Mutating an antibody Fv against TonB

The target is Protein TonB from Massilia: MPDSVTTEPVVNFKSCRKPEYPPQALAAKVEGTVTLAFLVRADGTVREVVVRKTSGNASLDETARAALAKCRFQPGTVNGAPKEQWTELKYAWVPE

The starting Fv, with its heavy and light chains each numbered sequentially, is: VH: EVQLVESGGGLVQPGGSLRLSCAASGFTIRFYNMSWVRQAPGKGLEWVSVITKDGRTYYADSVKGRFTISRHNSKNTLYLQMNSLRAEDTAVYYCARANNGFKVWGQGTTVTVSS VL: DIVMTQSPSFLSASVGDRVTITCRASQGVDEDSLAWYQQKPGKAPKLLIYALGFLPSGVPSRFSGSGSGTEFTLTISSLQPEDFATYYCQQNDDSYPWTFGQGTKLEIK

The predicted pose of the binder on its target:
């Protein structure tokens, strides 16, 4: 008998808002990687986004969180049925 | 554990045919875009083909009309039918799961086209 | 076809260095369609960066990506011994075919 078959939520990046570098952070060349956890509903919308690991800068964290909260996902499944699931995205801020 | 395993490579003469297989485990291929990528000896990566989760297929110009990507969902297996093979098709062929970048790759199978 | 051209083709650097590799597209590429891969000899490529600046699970935070339009950059903030490899950029825009850059070999100085 096979174990349960799961698929993770898959983000549709075309549906996301692009995080814009906060101007003061860009001018100061502040960089870092933020890890965000997304609670993705069975319909693919996002219920909640939490900063799981800070970039080291609150403005970078909140900018990424707020922008990426608008993303839509292909929902995760358990044995083929859509189920609400957590998933993570890591976003690396680097000034150009 | 998520895994892709290619098979079916070998030595074939120009003009010949070969079918590659890619067995997936740990995930269900019908929910993902699946792709073939090849790498000639000592060369870079070349995208070959994709089959999207909704069944649409796309090909690199260099293989269009000669190669056919397909899948068998109940066997959880991706295929590449290669016809009218040429020396320049000699490469390691990888299958990959292609949603949001190519996150999962197989180990590759070698195709050699030589007289 | 969108041609992706990397520079430099070869790069020699020391552990601890900040390294940048550039990828130029022959026409505009949506930022969410740009990926970077690492490949070591005899191994399959490994995804480092997708959708310009996102990192898969297990990829160290010293890797980052940036850019827009036709010019994109992979940055390694502090080079580690395991980072010596060949790096490829890739566009997977809504138009086909999808294309890779020619590669950048990063060697130990």
């Amino acid at each position: 008998m096979p174990d349960s078959v799961t698929t993770e939520p898959v983000v549709n990046f075309k549906s996301c808002r692009k995080p814009e570098y906060p101007p003061q952070a860009l001018a100061a060349k502040v960089e870092g990687t933020v890890t965000l956890a997304f609670l993705v509903r069975a319909d693919g919308t996002v219920r909640e986004v939490v900063v799981r690991k800070t970039s080291g800068n609150a403005s970078l964290d909140e900018t990424a969180r707020a922008a990426l909260a608008k993303c839509r996902f292909q929902p995760g499944t358990v044995n083929g049925a859509p189920k609400e699931q957590w998933t993570e995205l890591k976003y690396a801020w680097v000034p150009e | 554990e998520v895994q892709l395993v290619e098979s079916g490579g070998g030595l074939v003469q120009p003009g010949g045919s070969l079918r590659l297989s890619c067995a997936a485990s740990g995930f269900t291929i019908r929910f993902y875009n699946m792709s073939w990528v090849r790498q000639a000896p000592g060369k870079g990566l070349e995208w070959v083909s994709v089959i999207t989760k909704d069944g649409r297929t796309y090909y690199a110009d260099s293989v269009k009309g000669r190669f056919t990507i397909s899948r068998h969902n109940s066997k959880n297996t991706l295929y590449l039918q290669m016809n009218s093979l040429r020396a320049e098709d000699t490469a390691v062929y990888y299958c990959a799961r292609a949603n949001n970048g190519f996150k999962v790759w197989g180990q590759g199978t070698t195709v050699t086209v030589s007289s | 076809d969108i041609v992706m051209t990397q520079s430099p083709s070869f790069l020699s650097a020391s552990v601890g260095d900040r390294v940048t590799i550039t990828c130029r597209a022959s026409q505009g590429v949506d930022e969410d369609s740009l990926a970077w891969y690492q490949q070591k000899p005899g191994k399959a490529p490994k995804l480092l960066i997708y959708a310009l600046g996102f990192l898969p699970s297990g990829v160290p935070s010293r890797f980052s990506g940036s850019g827009s339009g036709t010019e994109f950059t992979l940055t390694i903030s502090s080079l580690q011994p395991e980072d010596f490899a060949t790096y490829y950029c890739q566009q997977n825009d809504d138009s086909y075919p999808w294309t890779f850059g020619q590669g950048t070999k990063l060697e130990i100085k």

All structures and binding outcomes here are computed predictions, not measurements.

Light D30 and D32 both form salt bridges with target K14, and D32 also rests against target F13. Is this binder improved by light D30L+D32E?

Prediction: It appears not; modelled binding worsens sharply. The leucine finds no steady partner, and the glutamate touches target F13 and K14 without forming a bridge. Losing both charge pairs at once may be the cost. The starting design remains the incumbent, the best so far, on which each step builds.

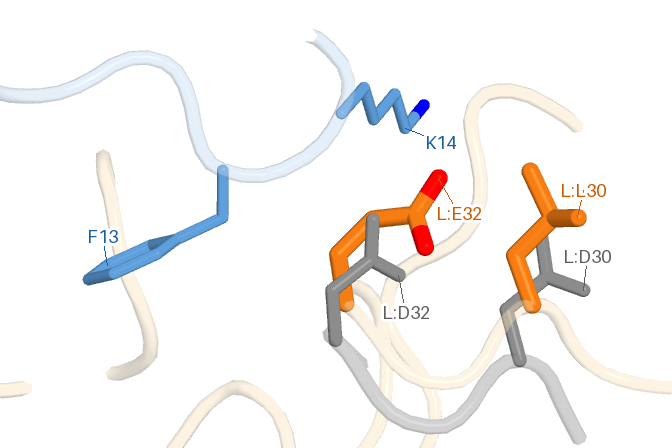
Light D30L+D32E beside target F13 and K14, with old side chains gray, new ones orange and target residues blue. Only one of the repeated predictions is pictured each time, with dashes for its possible hydrogen bonds; only those that persist from model to model count as bonds in the text.

Light S33 only grazes target K14. How does light S33Y change binding?

Prediction: It severely erodes expected binding. The complex has no reliable modelled arrangement, so contacts cannot explain the loss. Perhaps a ring is too large for the serine's space.

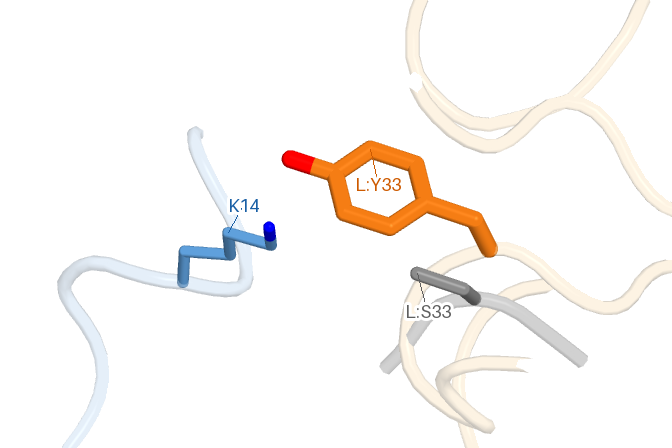
Light S33Y near target K14.

Heavy N100 hydrogen-bonds to the backbone of target V11 and touches F13, light D32 meets target F13 and K14, and light G53 pairs backbones with target A92. Is heavy N100Q + light D32S+G53I an improvement on the incumbent?

Prediction: No, a long way backward. The Fv cannot be placed on TonB with confidence, and with separate loops changed together, no single mutation can be blamed.

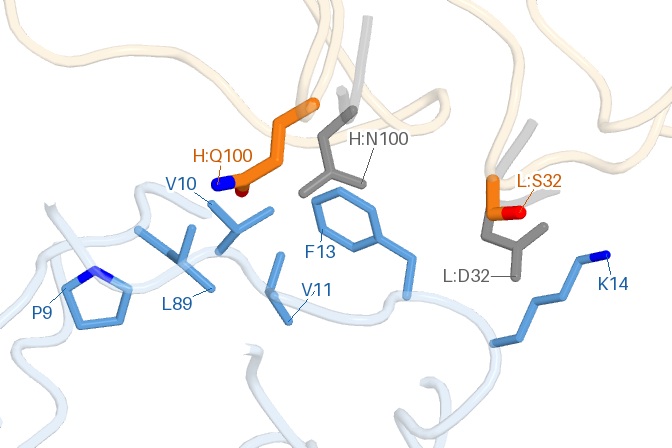
Heavy N100Q and light D32S with target V10, V11, F13 and K14.

The backbone of heavy F31 hydrogen-bonds to target Q74, heavy N99 brushes target V10, and heavy N100 holds target V11 and F13. Does heavy F31L+N99R+N100V improve the binder?

Prediction: Apparently not; computed binding is far worse, and the pose is uncertain. A long cation and a branched valine may suit this loop poorly, though their effects cannot be separated from the leucine's.

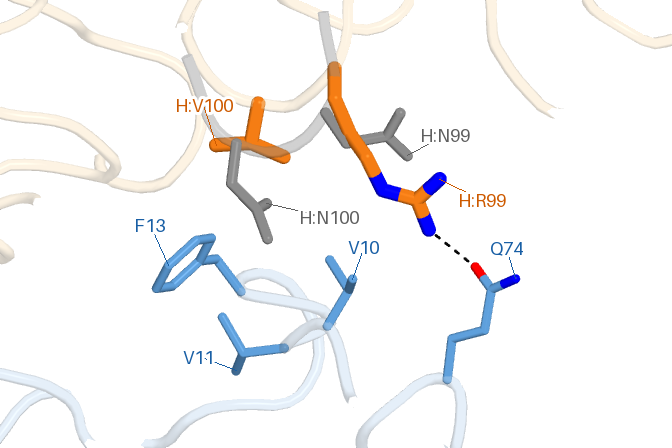
Heavy N99R+N100V with target V10, V11, F13 and Q74.

Light Y50 leans on target F13, light F54 nestles among target F13, L68, L89 and Y91, and light D94 pairs with target K14. What does light Y50W+F54M+D94G do to binding?

Prediction: It greatly weakens modelled binding, and no trustworthy pose emerges. Reshaping the hydrophobic cluster while removing a salt bridge plausibly disturbs too much.

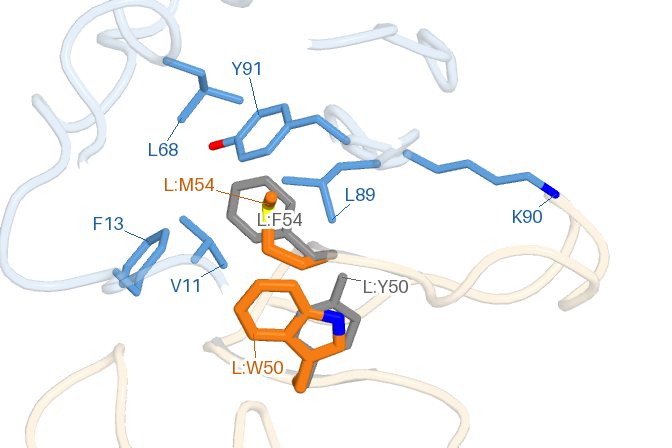
Light Y50W+F54M among target F13, L68, L89 and Y91.

Light E31 lies against target K18 and forms a salt bridge with it. Would light E31L beat the incumbent?

Prediction: No, it falls far behind, with no dependable placement on the target. Leucine could touch the lysine's carbon chain but cannot answer its charge, so this lone mutation suggests that the charge pair matters.

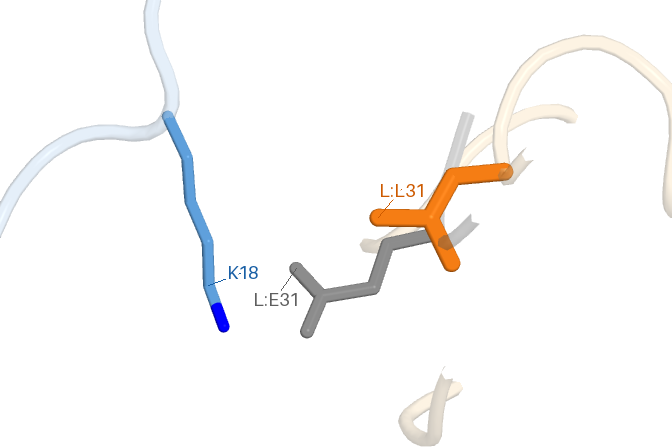
Light E31L beside target K18.

Heavy T28 scarcely reaches target V5, while light D32 contacts target F13 and bridges to K14. Is the binder improved by heavy T28R + light D32Y?

Prediction: It appears so, and both mutations enter the incumbent. The arginine has no lasting target contact, and the tyrosine sits against target F13, giving up the K14 bridge. Aromatic packing may repay that loss, but neither mutation is tested alone.

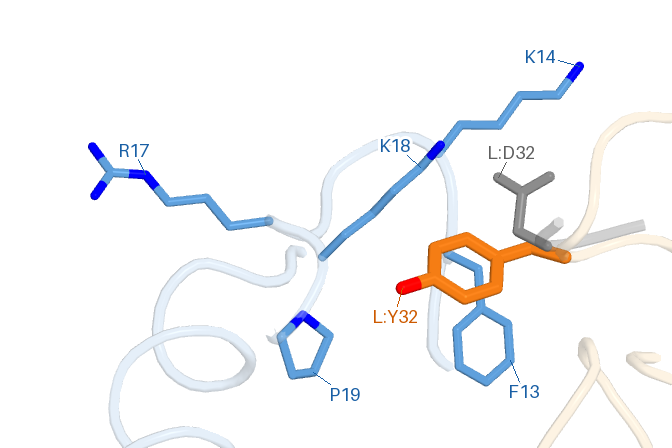
Light D32Y with target F13, K14 and K18.

Light Y32 now touches target F13. Light L55 pairs backbones with target K90 and lies against K90 and A92. How does light Y32F+L55R change binding?

Prediction: It erodes computed binding badly. The phenylalanine touches target F13 and K18. The arginine keeps the backbone bond and hydrogen-bonds to target T33, but leaves A92. Elsewhere, light R18 loses its salt bridge to target E31, and light V59 its backbone hydrogen bond to target K90. A positive charge beside that lysine may unsettle the region, though the missing hydroxyl could also matter.

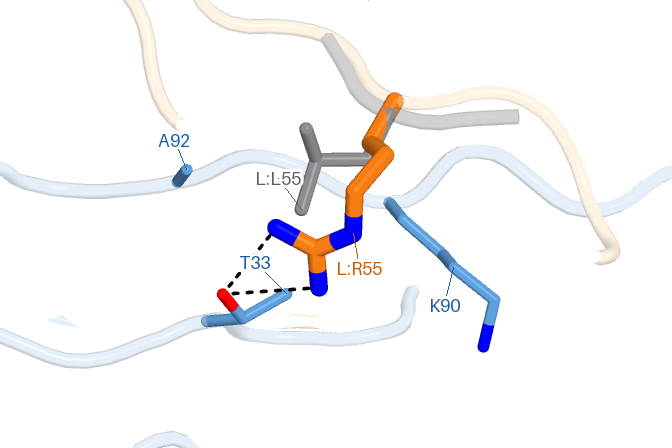
Light L55R with target T33, K90 and A92.

In the incumbent, light D30 only skims target K14, light D94 bridges to it, and light F54 occupies the hydrophobic patch around target F13. Is light D30G+F54L+D94E an improvement?

Prediction: No, a large setback, with no credible pose to inspect. A looser loop, a lost ring and a lengthened acid could each contribute.

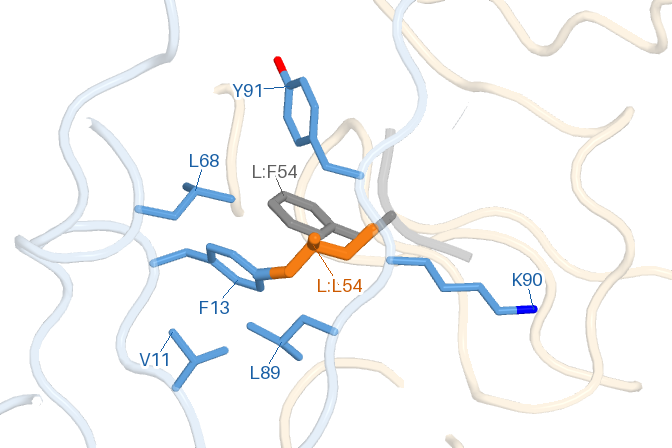
Light F54L amid target V11, F13, L68, L89 and Y91.

Light L55 rests on target K90 and A92. Does light L55Q alone improve the binder?

Prediction: It appears not; expected binding worsens. Glutamine retains the backbone bond and the packing and adds a hydrogen bond to target K90, while light S66 gains contact with target E96. These contacts do not explain the decline, although partly burying a polar amide may cost more than its bond returns.

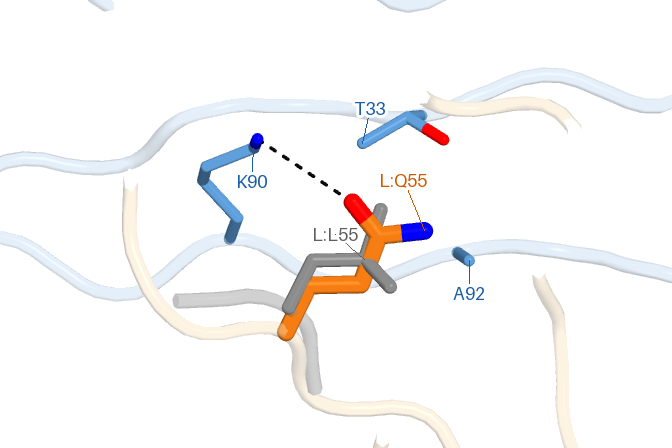
Light L55Q beside target T33, K90 and A92.

Light G53 and L55 pair with the backbone of target A92 and K90 respectively, and light D93 currently forms a salt bridge with target K14. What happens to binding with light G53P+L55R+D93N?

Prediction: Modelled binding drops steeply. Both backbone bonds survive and the proline touches target Y91, but the arginine loses leucine's packing and the asparagine hardly reaches target K14. Light R18, V59 and S64 also lose contacts with target E31, K90 and V94 respectively. The R18 and V59 losses echo the earlier L55R variant, casting suspicion on the arginine without isolating it.

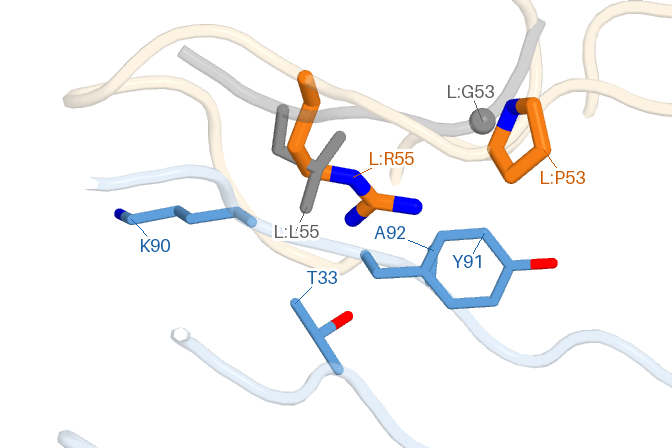
Light G53P+L55R with target T33, K90, Y91 and A92.

Suppose an acid replaces the leucine lying against target K90 and A92. Is light L55D an improvement on the incumbent?

Prediction: No, it is much worse, and the docking becomes uncertain despite the opposite charge nearby. Since glutamine and the arginine variants also lose, this position probably prefers a nonpolar side chain.

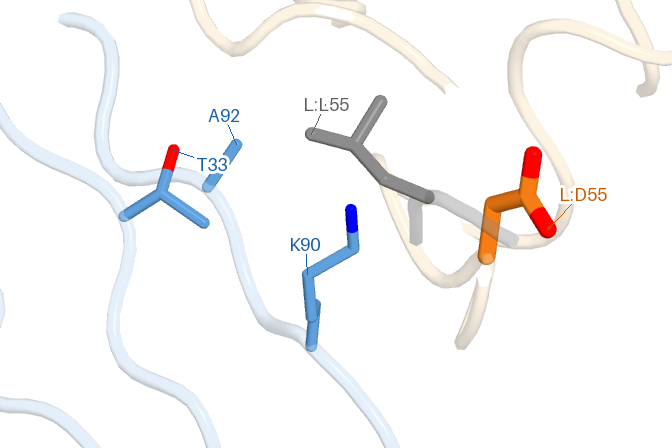
Light L55D near target T33, K90 and A92.

Heavy F31 now rests on target G80, heavy N99 grazes target V10, and heavy N100 touches target V11 and F13, bonding to the V11 backbone. Is the binder improved by heavy F31Y+N99Q+N100Q?

Prediction: It appears so, and all three are carried forward. Heavy Y31 meets target T7, heavy Q99 settles against target V10, and heavy Q100 keeps the V11 bond and F13 contact. Glutamine's extra reach may help, but the credit belongs to the set. Heavy N100Q also appeared in a losing step, so a failed combination need not condemn each member.

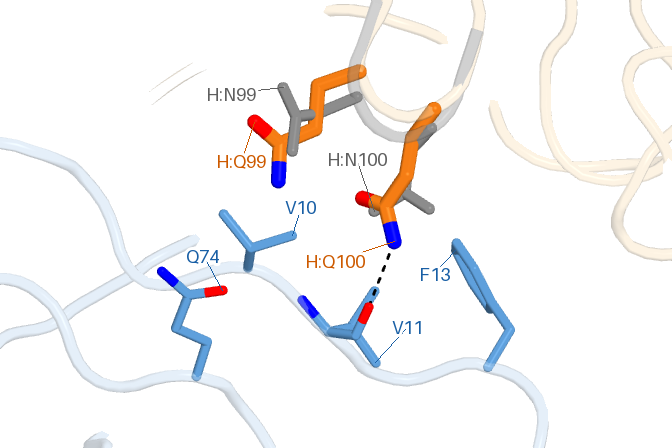
Heavy N99Q+N100Q with target V10, V11, F13 and Q74.

Heavy Y31 touches target T7, and heavy K53 hydrogen-bonds to target Q74. How does heavy Y31F+K53T change binding?

Prediction: It erodes expected binding. Phenylalanine still touches target T7, but threonine makes no stable target contact. It is probably too short to reach Q74, although removing the tyrosine hydroxyl may contribute.

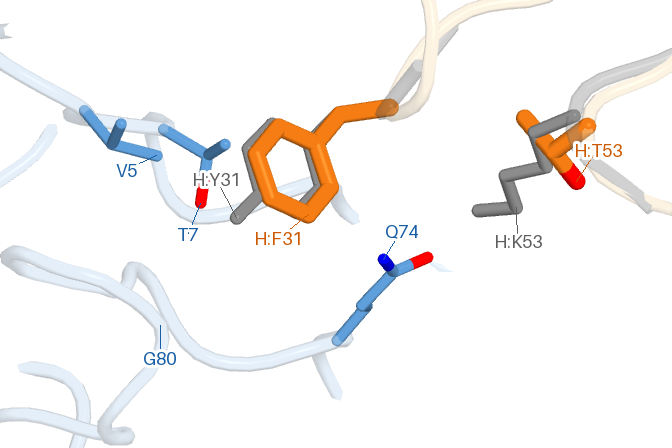
Heavy Y31F+K53T with target V5, T7, Q74 and G80.

Light G53 has no side chain and holds target A92 backbone to backbone. Would light G53H improve on the incumbent?

Prediction: Yes, an improvement, and it is kept. Histidine preserves the backbone bond and lays its ring against target Y91. The gain belongs to this mutation alone, and likely comes from adding packing without disturbing the strand pairing.

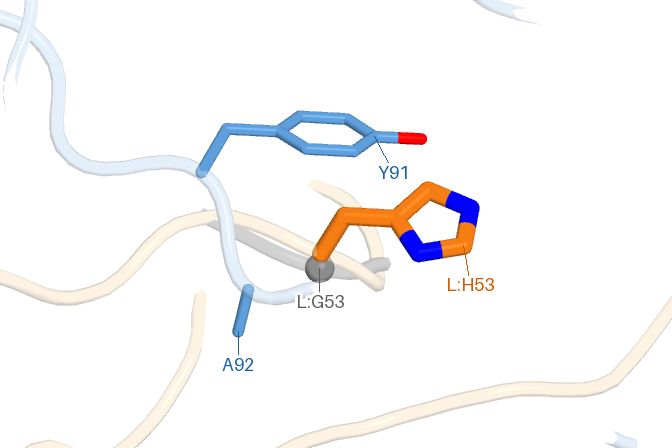
Light G53H beside target Y91 and A92.

Heavy R28 lightly brushes target V5, light F54 contacts target F13, L68, L89 and Y91, and light D94 bridges to target K14. Is the binder improved by heavy R28T + light F54L+D94N?

Prediction: It appears not; computed binding worsens greatly. The threonine rests on target V5, and heavy Q100 gains contact with target V10. However, the leucine no longer reaches target L68, and the asparagine loses the salt bridge. A less filled hydrophobic patch and a missing charge are both plausible causes.

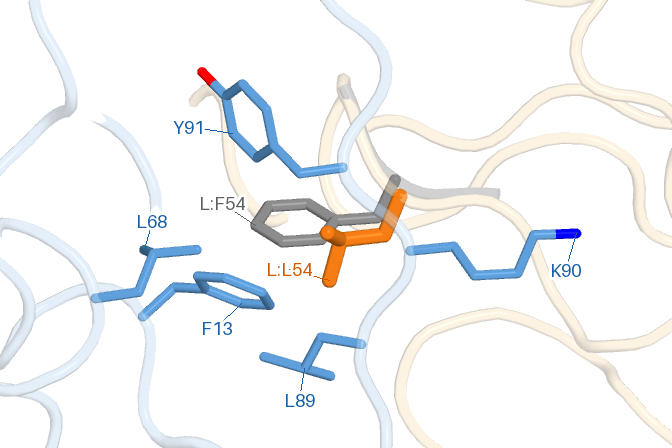
Light F54L with target F13, L68, L89 and Y91.

Heavy Q99 lies against target V10. What does heavy Q99L do to binding?

Prediction: It leaves modelled binding about as it is, so the incumbent stays. Leucine touches the same valine, suggesting that reach matters more here than polarity.

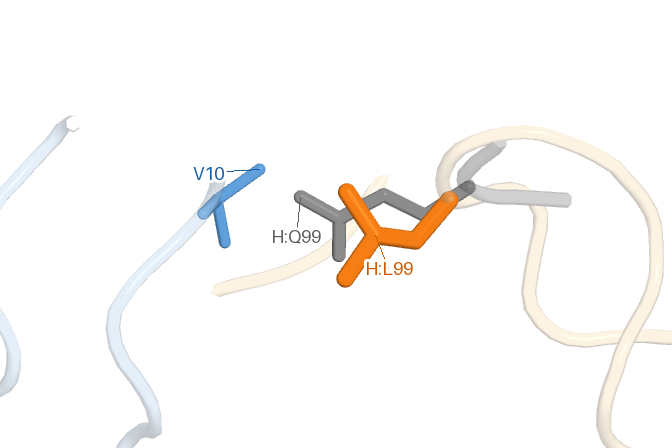
Heavy Q99L beside target V10.

The best design overall carries heavy T28R+F31Y+N99Q+N100Q and light D32Y+G53H. It has a confidently modelled interface and is predicted to bind far better than the start. Its sequence is: VH: EVQLVESGGGLVQPGGSLRLSCAASGFRIRYYNMSWVRQAPGKGLEWVSVITKDGRTYYADSVKGRFTISRHNSKNTLYLQMNSLRAEDTAVYYCARAQQGFKVWGQGTTVTVSS VL: DIVMTQSPSFLSASVGDRVTITCRASQGVDEYSLAWYQQKPGKAPKLLIYALHFLPSGVPSRFSGSGSGTEFTLTISSLQPEDFATYYCQQNDDSYPWTFGQGTKLEIK

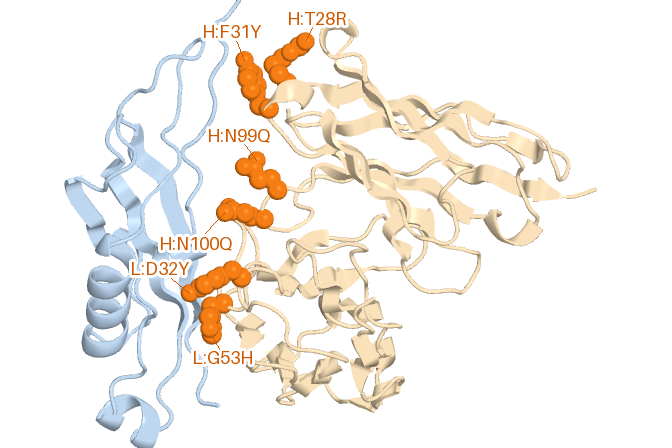
The whole final complex, with TonB pale blue, the Fv pale orange and side chains that differ from the start as orange spheres.

What, then, does TonB want from a binder? The predictions favor aromatic rings around target F13, supplied by light Y32, Y50 and F54, with F54 also reaching target L68, L89 and Y91. They favor backbone pairing with the target strand from K90 to A92, supported by histidine at light 53 and nonpolar leucine at light 55. They also favor acids facing the lysines: light E31 for target K18, and light D30 and D94 for target K14.

On the heavy chain, the favored design has glutamine at 100 bonding to the backbone of target V11, glutamine or leucine at 99 against target V10, and a ring at 31 against target T7, with lysine retained at 53.

The predictions argue against polar or charged residues at light 55, a bulky ring at light 33, and trading the acid at light 31 for a hydrophobe. Replacing light F54, D30 or D94 also looks unfavorable, though that evidence comes only from combined mutations.